Substitutions in an antibody Fv modelled against a bacterial DUF4382 domain-containing protein

Target, a bacterial DUF4382 domain-containing protein: MHLDFAVVSDYALVDQAGKISVLGIFQHIWVQQFPAMHPRLHLVLRLKGKRTEIGEHGVQIHLADEQGIEILGGSGQVSFAEPPAGVVDIEAAAILVFDVPFPHPGLYRFQITIDGEEKATVPITVSQVPAGGGGGGGREQQTPLN

Starting Fv, with heavy and light chains each numbered sequentially: VH: EVQLQQSGPELVQPGASVKISCKTSGYTLTDYQMHWVKQSHGKSLEWIGGIDINNTLTSYKQSFKDKATLTVDKSSSTAYMELNSLTSEDSAVYYCATSSIDYWGQGTLVTVSA VL: DILLTQSPAILSVSPGERVSFSCRASQSIYMMLHWFQQRINGSPRLLIEYASELASGIPSRFSGSGSGTDFTLTINSVESEDIADYYCQQKFIFPMTFGSGTKLEIK

Predicted complex (target, then binder):
Amino acid sequence: MHLDFAVVSDYALVDQAGKISVLGIFQHIWVQQFPAMHPRLHLVLRLKGKRTEIGEHGVQIHLADEQGIEILGGSGQVSFAEPPAGVVDIEAAAILVFDVPFPHPGLYRFQITIDGEEKATVPITVSQVPAGGGGGGGREQQTPLN
Amino acid sequence: EVQLQQSGPELVQPGASVKISCKTSGYTLTDYQMHWVKQSHGKSLEWIGGIDINNTLTSYKQSFKDKATLTVDKSSSTAYMELNSLTSEDSAVYYCATSSIDYWGQGTLVTVSA
Amino acid sequence: DILLTQSPAILSVSPGERVSFSCRASQSIYMMLHWFQQRINGSPRLLIEYASELASGIPSRFSGSGSGTDFTLTINSVESEDIADYYCQQKFIFPMTFGSGTKLEIK
Repeated sequence: MHLDFAVVSDYALVDQAGKISVLGIFQHIWVQQFPAMHPRLHLVLRLKGKRTEIGEHGVQIHLADEQGIEILGGSGQVSFAEPPAGVVDIEAAAILVFDVPFPHPGLYRFQITIDGEEKATVPITVSQVPAGGGGGGGREQQTPLN
Repeated sequence: EVQLQQSGPELVQPGASVKISCKTSGYTLTDYQMHWVKQSHGKSLEWIGGIDINNTLTSYKQSFKDKATLTVDKSSSTAYMELNSLTSEDSAVYYCATSSIDYWGQGTLVTVSA
Repeated sequence: DILLTQSPAILSVSPGERVSFSCRASQSIYMMLHWFQQRINGSPRLLIEYASELASGIPSRFSGSGSGTDFTLTINSVESEDIADYYCQQKFIFPMTFGSGTKLEIK
């Protein structure tokens, strides 16, 4: 079993056909002051596996700062359901929503462990906006391509 | 506006199981987690566990791992909690709540007759 | 697990008085504390999120303050509809935990 991708975003959903939509993928947050809080941060996971992996698998998710100090964490189980007839590989999606405190600027990392094995690390950089900037804490960081 | 409608009160015998439903209406639920909370005798609230609406990830408080089973039926926008091997200590009001704990169901009273 | 200690267990005040509810966390939770109201036979209702942010539709007589380990909910002028139990809550570190509650009684 492996993670096909793991990202942080503004929004995500899985439709009735099982297709994943992810809106506003980011790796950078600008806040007005610290400590800050980013409400409803989406962590989106797409898992892939073989039919022999149908069932439950242990998961641990931890967010830590650059010094390794844990900000939040938890454990649970991920389930692969039986796929439709004729489908060889199985996939699942998990959308996790967190209210995340950021005590200080710097690099933070989500660490995702499945069945005791690290599968992904998702970085987030958090910076203070320059004086006179607008907006509240927890700013979306999509930079326009133009 | 999000609304959570729970199934009605249950009177059950010790050793039985009960399955509580929580149906969500209003805005879409495809990206929501559902949480379940126990309140004994109108006292402290205790988190039981949570499940993502896509039925992929579950998490339980350790004391409820062998007591509660959480599931979701996406097609009906309904979350379920099953409580097994009921005892008098399981008599309580049980709530479902959204991922931010800002919307709550009306509660389901479970009474386990001694 | 993060223990939330609420005091006192019961507050009895006259209408129009200012009242304050205390919540202490067993470790720093920054500003990640929320306050709920539960009227008799009702579900919990969010009042304050992130220690000091008033939830939508909540009267301005409610306010919250504090950070780290010590938090306060305040009602500037108590009204009869404020008769309820009040709980603090954190979801910063799982498992989520709630305080034992403070009952507000009107004279």

All structures and binding effects described here were predicted by computation, and none was measured.

Trial 1. Heavy Leu57, in CDR-H2, was changed to Phe. The leucine had rested against target Val78 and Leu96. Relative to the starting design, the variant was predicted to bind better. The phenylalanine kept Leu96 and, in place of Val78, met target Val59, Gly76 and Gln77. Its broad ring probably covered this largely nonpolar strand surface more fully. The variant became the parent.

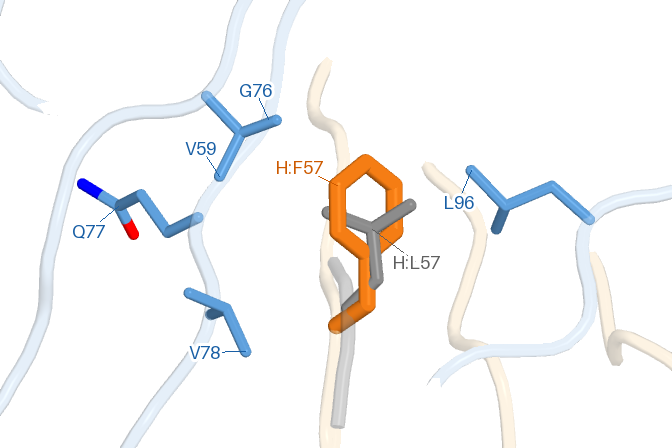
Heavy Leu57 to Phe near target Val59, Gly76, Gln77, Val78 and Leu96, with the old side chain gray, the new one orange and target residues blue. Throughout, dashed lines are the polar contacts of just the one model drawn; the text goes by what most predictions agree on, which may be fewer bonds.

Trial 2. Heavy Asn55 to Ala (CDR-H2) was combined with light Phe94 to Leu (CDR-L3). The asparagine had contacted target Ala93 and hydrogen-bonded to its backbone, while the phenylalanine only grazed target Gly73. According to the structural model, the pair left binding about the same. Ala55 lay lightly against target Ser79, and Leu94 still grazed Gly73. The lost hydrogen bond apparently mattered little. The parent was kept.

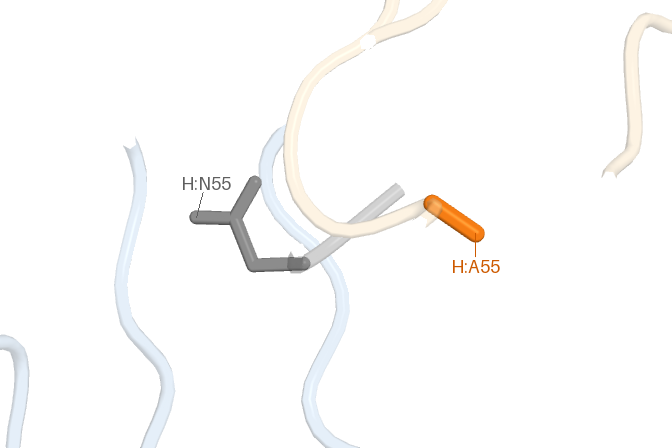
Heavy Asn55 to Ala, with the old binder laid onto the new pose and no target residue near enough to draw.

Trial 3. Heavy Phe57, which lay against target Val59, Gly76, Gln77 and Leu96, was changed to Tyr. The predicted consequence was greatly weakened binding. The variant could not be placed reliably on the target, so its contacts were unknown. Tyrosine adds only a hydroxyl, which this nonpolar patch may have had no room or hydrogen-bond partner for. The substitution was discarded.

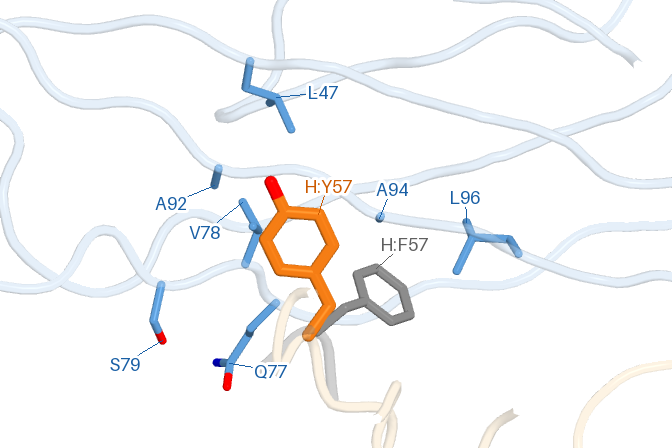
Heavy Phe57 to Tyr, laid onto the parent's pose, with target residues including Leu47, Val78, Ala94 and Leu96.

Trial 4. Light Tyr30, in CDR-L1, was changed to Arg. Its ring had sat against target Pro101 and Pro103. Following this substitution, the target was expected to be bound far worse than by the parent. No dependable binding arrangement emerged. Aromatic rings stack well against prolines, and a flexible, charged side chain was probably a poor replacement. Tyr30 was retained.

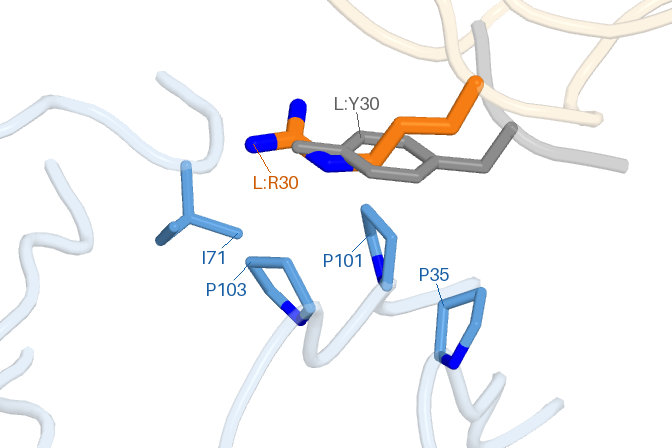
Light Tyr30 to Arg, with target Pro35, Ile71, Pro101 and Pro103.

Trial 5. Heavy Asp52 to His (CDR-H2) was paired with light Phe94 to Tyr. The aspartate had hydrogen-bonded to the backbone of target Ile95, and the phenylalanine had only brushed target Gly73. Predicted binding was far worse than that of the parent. His52 touched Ile95 without the hydrogen bond, while Tyr94 remained marginal. Losing a small acceptor at the target's backbone was a plausible cause, but neither substitution was tested alone. Both were dropped.

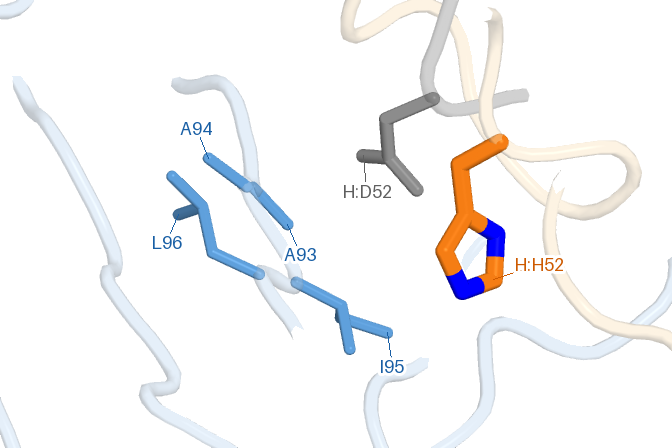
Heavy Asp52 to His, with target Ala93, Ala94, Ile95 and Leu96.

Trial 6. Light Glu53, in CDR-L2, was changed to Leu. It had made only faint contact with Pro144, near the target's C-terminus. Relative to the parent, the variant was predicted to bind worse. The leucine had no consistent contact with the target, and so small a change in contacts did not explain the result. The parent was unchanged.

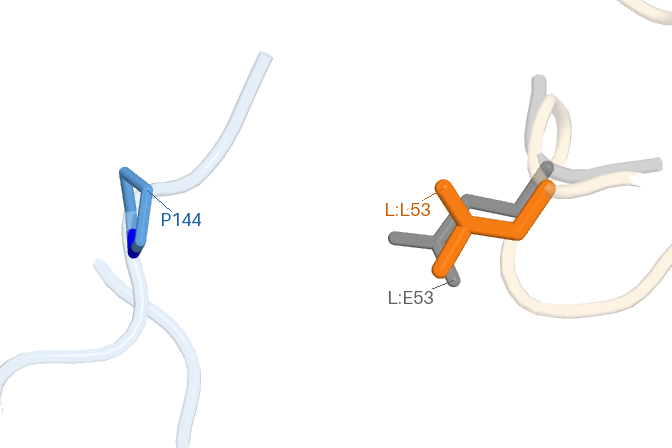
Light Glu53 to Leu, with target Pro144.

Trial 7. Heavy Thr56, in CDR-H2, was changed to Arg. In the parent's model it had only lightly touched target Gln77 and Ser79. According to the structural model, the substitution decreased binding. The arginine merely grazed Gln77. Heavy Asn54 lost target Val14, although heavy Tyr32 gained a hydrogen bond to target Tyr11 and heavy Phe57 reached target Val78. These mixed changes gave no clear cause, though the compact, branched threonine may have helped shape the loop. Thr56 was retained.

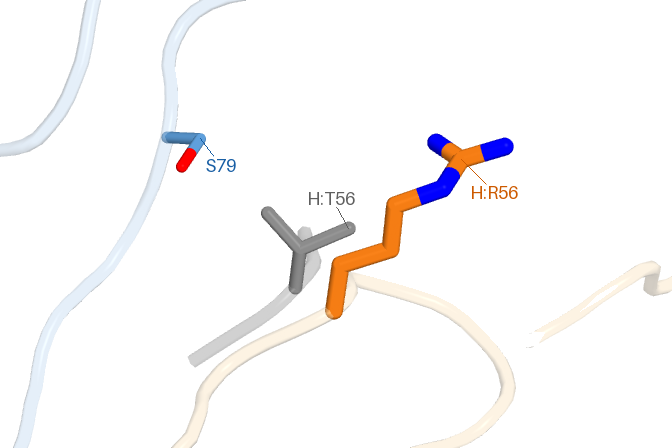
Heavy Thr56 to Arg, with target Ser79.

Trial 8. Light Met32, in CDR-L1, was changed to Ile. The methionine had contacted target Met37, Asp99, Val100 and Pro101. The predicted consequence was strengthened binding. The isoleucine kept all of these but Val100. Light Tyr50 gained contact with target Pro39 and a hydrogen bond to target Arg40, and heavy Thr56 met target Ala92, while heavy Phe57 lost target Gln77. A shorter, stiffer hydrophobic side chain may have let the neighbouring loop settle closer. This variant became the parent.

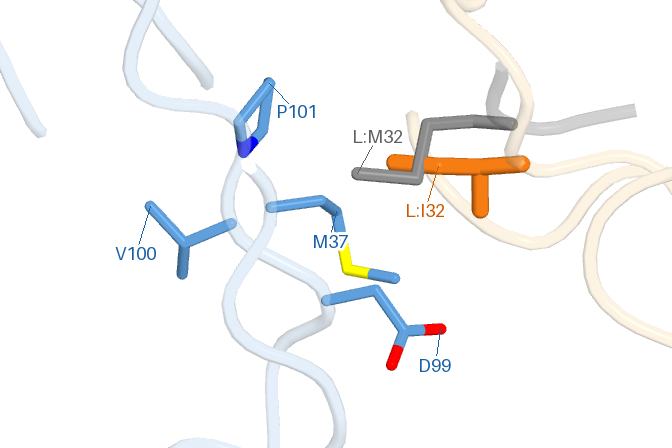
Light Met32 to Ile, with target Met37, Asp99, Val100 and Pro101.

Trial 9. Heavy Phe57 to Leu was combined with heavy Ser59 to Ile, both in CDR-H2. The phenylalanine had covered target Val59, Gly76, Val78 and Leu96, and the serine had hydrogen-bonded to the backbone of target Ser75. Following these substitutions, the target was expected to be bound worse than by the parent. Leu57 retained only Leu96, and Ile59, lacking a hydroxyl, just skimmed Ser75 and Gly76. The result agreed with the preference for phenylalanine in trial 1, but the share due to Ile59 was unknown. Neither was kept.

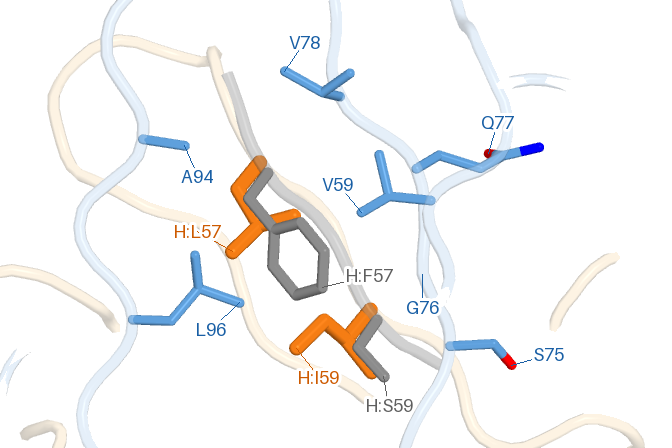
Heavy Phe57 to Leu and Ser59 to Ile, with target residues including Val59, Ser75, Gly76, Val78 and Leu96.

Trial 10. Light Tyr30, still resting on target Pro101 and Pro103, was changed to Gln. Predicted binding was far worse than that of the parent. As with arginine, the model found no reliable placement for the antibody. Because glutamine is neutral, loss of the ring accounted for both results better than added charge did. The tyrosine stayed.

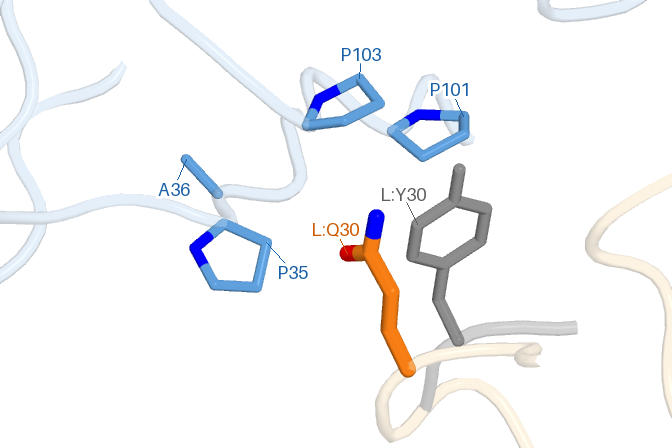
Light Tyr30 to Gln, with target Pro35, Ala36, Pro101 and Pro103.

Trial 11. Light Phe94, which had no persistent target contact in this parent, was changed to Leu alone. Relative to the parent, the variant was predicted to bind about the same. The leucine also stayed clear of the target, and heavy Thr56 lost its contact with target Ala92. Together with trial 2, this suggested that a ring at light position 94 contributed little. The parent was kept.

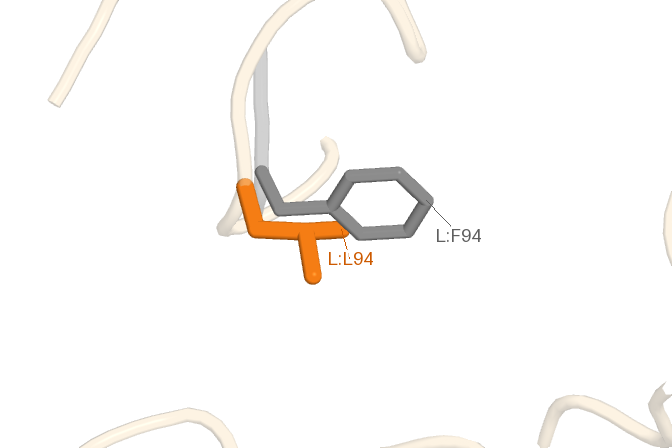
Light Phe94 to Leu, with no target residue near enough to draw.

Trial 12. Light Tyr50, in CDR-L2, was changed to Leu. The tyrosine had lain against target Met37, Pro39 and Asp99 and hydrogen-bonded to target Arg40 and Asp99. According to the structural model, the substitution sharply decreased binding. The leucine touched only Met37. This mixed nonpolar and charged surface seemed to need both the reach of the ring and its hydroxyl. The substitution was discarded.

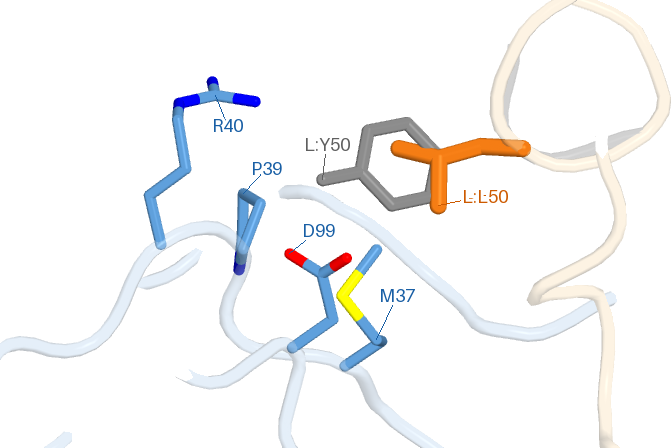
Light Tyr50 to Leu, with target Met37, Pro39, Arg40 and Asp99.

Trial 13. Heavy Asp31 to Ala (CDR-H1) was combined with heavy Phe57 to Gly. The aspartate had contacted target Tyr11 and Leu13, with a hydrogen bond to Tyr11, and the phenylalanine had covered target Val59, Gly76, Val78 and Leu96. The predicted consequence was weakened binding. Ala31 made no lasting contact, Gly57 only skimmed target Gln77 to Ser79, and the antibody shifted. Heavy Thr56 lost its hold on target Ser79, Ala92 and Ala93, while heavy Asn55 gained contact with Val78 and a hydrogen bond to the Ala93 backbone. Either truncation could have contributed, and both were dropped.

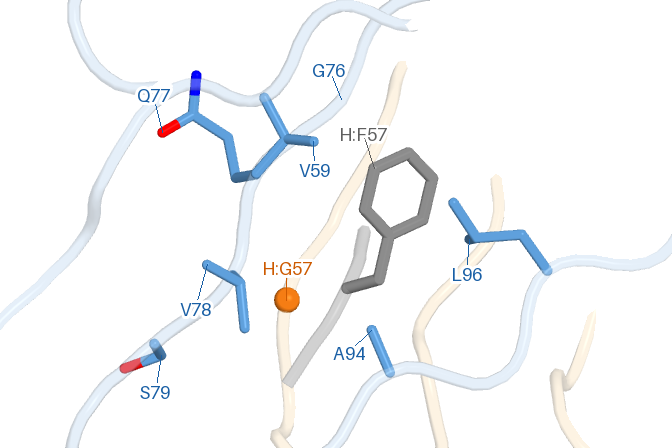
Heavy Phe57 to Gly, with target residues including Val59, Gly76, Gln77, Val78, Ser79 and Leu96.

Trial 14. Heavy Asn55 to Ala was paired with light Phe92 to Leu (CDR-L3). In this parent the asparagine had only brushed target Ser79, and the phenylalanine had rested against target Leu72 and Pro101. Following these substitutions, the target was expected to be bound better than by the parent. Both new residues kept those contacts, and light Phe94 gained a backbone-to-backbone hydrogen bond with target Gly73. Heavy Thr56 lost its contact and hydrogen bond with target Ala93, and light Tyr50 its bond to target Arg40. The smaller leucine may have let CDR-L3 approach the target strand, but neither substitution was tested alone. Both were carried into the new parent.

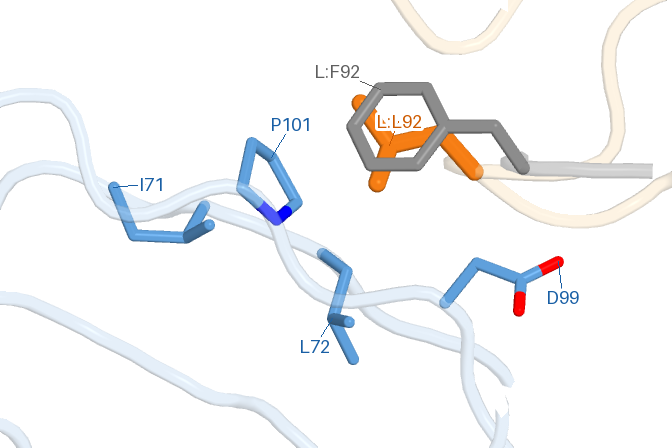
Light Phe92 to Leu, with target Ile71, Leu72, Asp99 and Pro101.

Trial 15. Heavy Thr56 to Gly was combined with heavy Ser100 to Tyr (CDR-H3). The threonine had paired its backbone with that of target Ser79 and touched target Ala92, and the serine had hydrogen-bonded to target Arg40. Predicted binding was far worse than that of the parent. Gly56 only grazed target Gln77, and Tyr100 lay against Arg40 and target Val97. Heavy Tyr32 lost its contact with target Ala12 and its hydrogen bonds to the Ala12 backbone and target His42. Glycine may have loosened the loop enough to undo the backbone pairing, though this trial alone could not assign the cause. Neither substitution was kept.

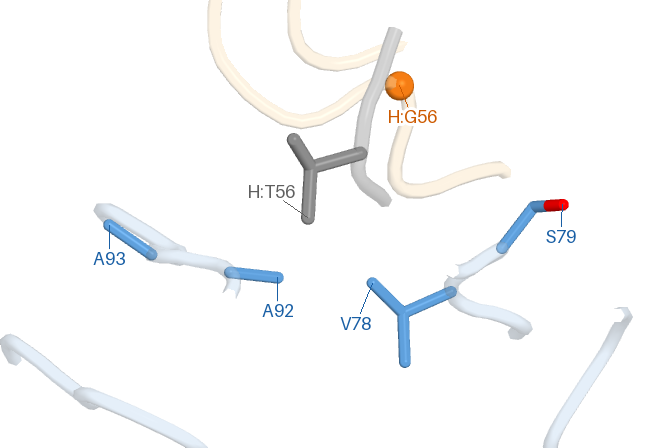
Heavy Thr56 to Gly, with target Val78, Ser79, Ala92 and Ala93.

Trial 16. Heavy Ser100, hydrogen-bonded to target Arg40, was changed to Tyr alone. Relative to the parent, the variant was predicted to bind about the same. The ring again lay against Arg40 and target Val97, perhaps offsetting the lost hydrogen bond, while heavy Thr30 lost contact with target Tyr11. This pointed to Thr56 to Gly as the main source of the loss in trial 15. The parent was kept.

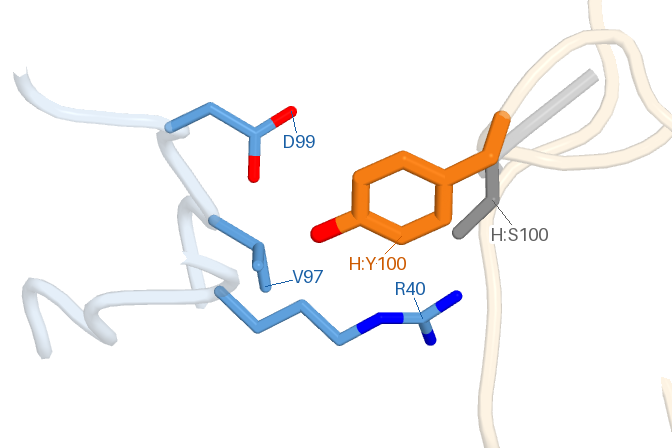
Heavy Ser100 to Tyr, with target Arg40, Val97 and Asp99.

The best design was the variant from trial 14, carrying heavy Asn55 to Ala, heavy Leu57 to Phe, light Met32 to Ile and light Phe92 to Leu. It was predicted to bind far better than the starting design, and its interface was modelled with confidence.

Final sequence: VH: EVQLQQSGPELVQPGASVKISCKTSGYTLTDYQMHWVKQSHGKSLEWIGGIDINATFTSYKQSFKDKATLTVDKSSSTAYMELNSLTSEDSAVYYCATSSIDYWGQGTLVTVSA VL: DILLTQSPAILSVSPGERVSFSCRASQSIYMILHWFQQRINGSPRLLIEYASELASGIPSRFSGSGSGTDFTLTINSVESEDIADYYCQQKLIFPMTFGSGTKLEIK

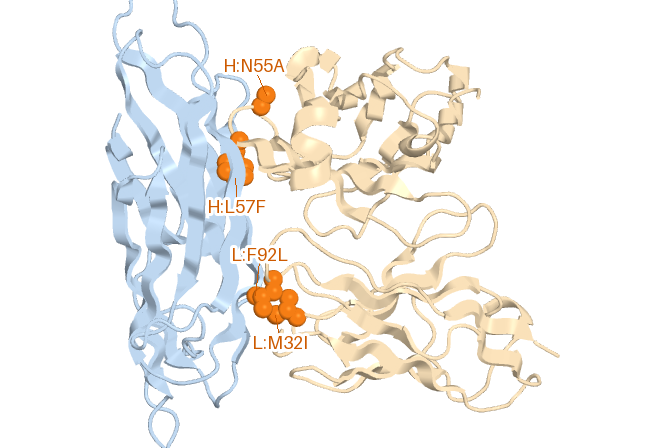
The whole final complex, with the target pale blue, the binder pale orange and the side chains that differ from the start as orange spheres.

On the heavy chain, the predictions favored a CDR-H2 running along the target strand from Ser75 to Ser79, with heavy Thr56 and Thr58 pairing through their backbones and heavy Ser59 adding a hydrogen bond. Heavy position 57 was best filled by phenylalanine over target Val59 and Leu96. Heavy Tyr32 contacted target Ala12, His42, Ile95 and Val97, but was never varied.

On the light chain, they favored an aromatic ring at position 30 against target Pro101 and Pro103, and tyrosine at 50 against target Met37 and Asp99. Light Lys91, also never varied, formed a salt bridge with Asp99. Compact hydrophobic residues suited the surface around Pro101: isoleucine at light 32 and, less certainly, leucine at light 92.

The predictions argued against a hydroxyl on the ring at heavy 57, arginine or glycine at heavy 56, flexible polar side chains at light 30, and leucine at light 50 or 53. Replacements of heavy Asp31, Asp52 and Ser59 were disfavored only in combinations. Alanine at heavy 55, leucine at light 94 and tyrosine at heavy 100 appeared to be tolerated.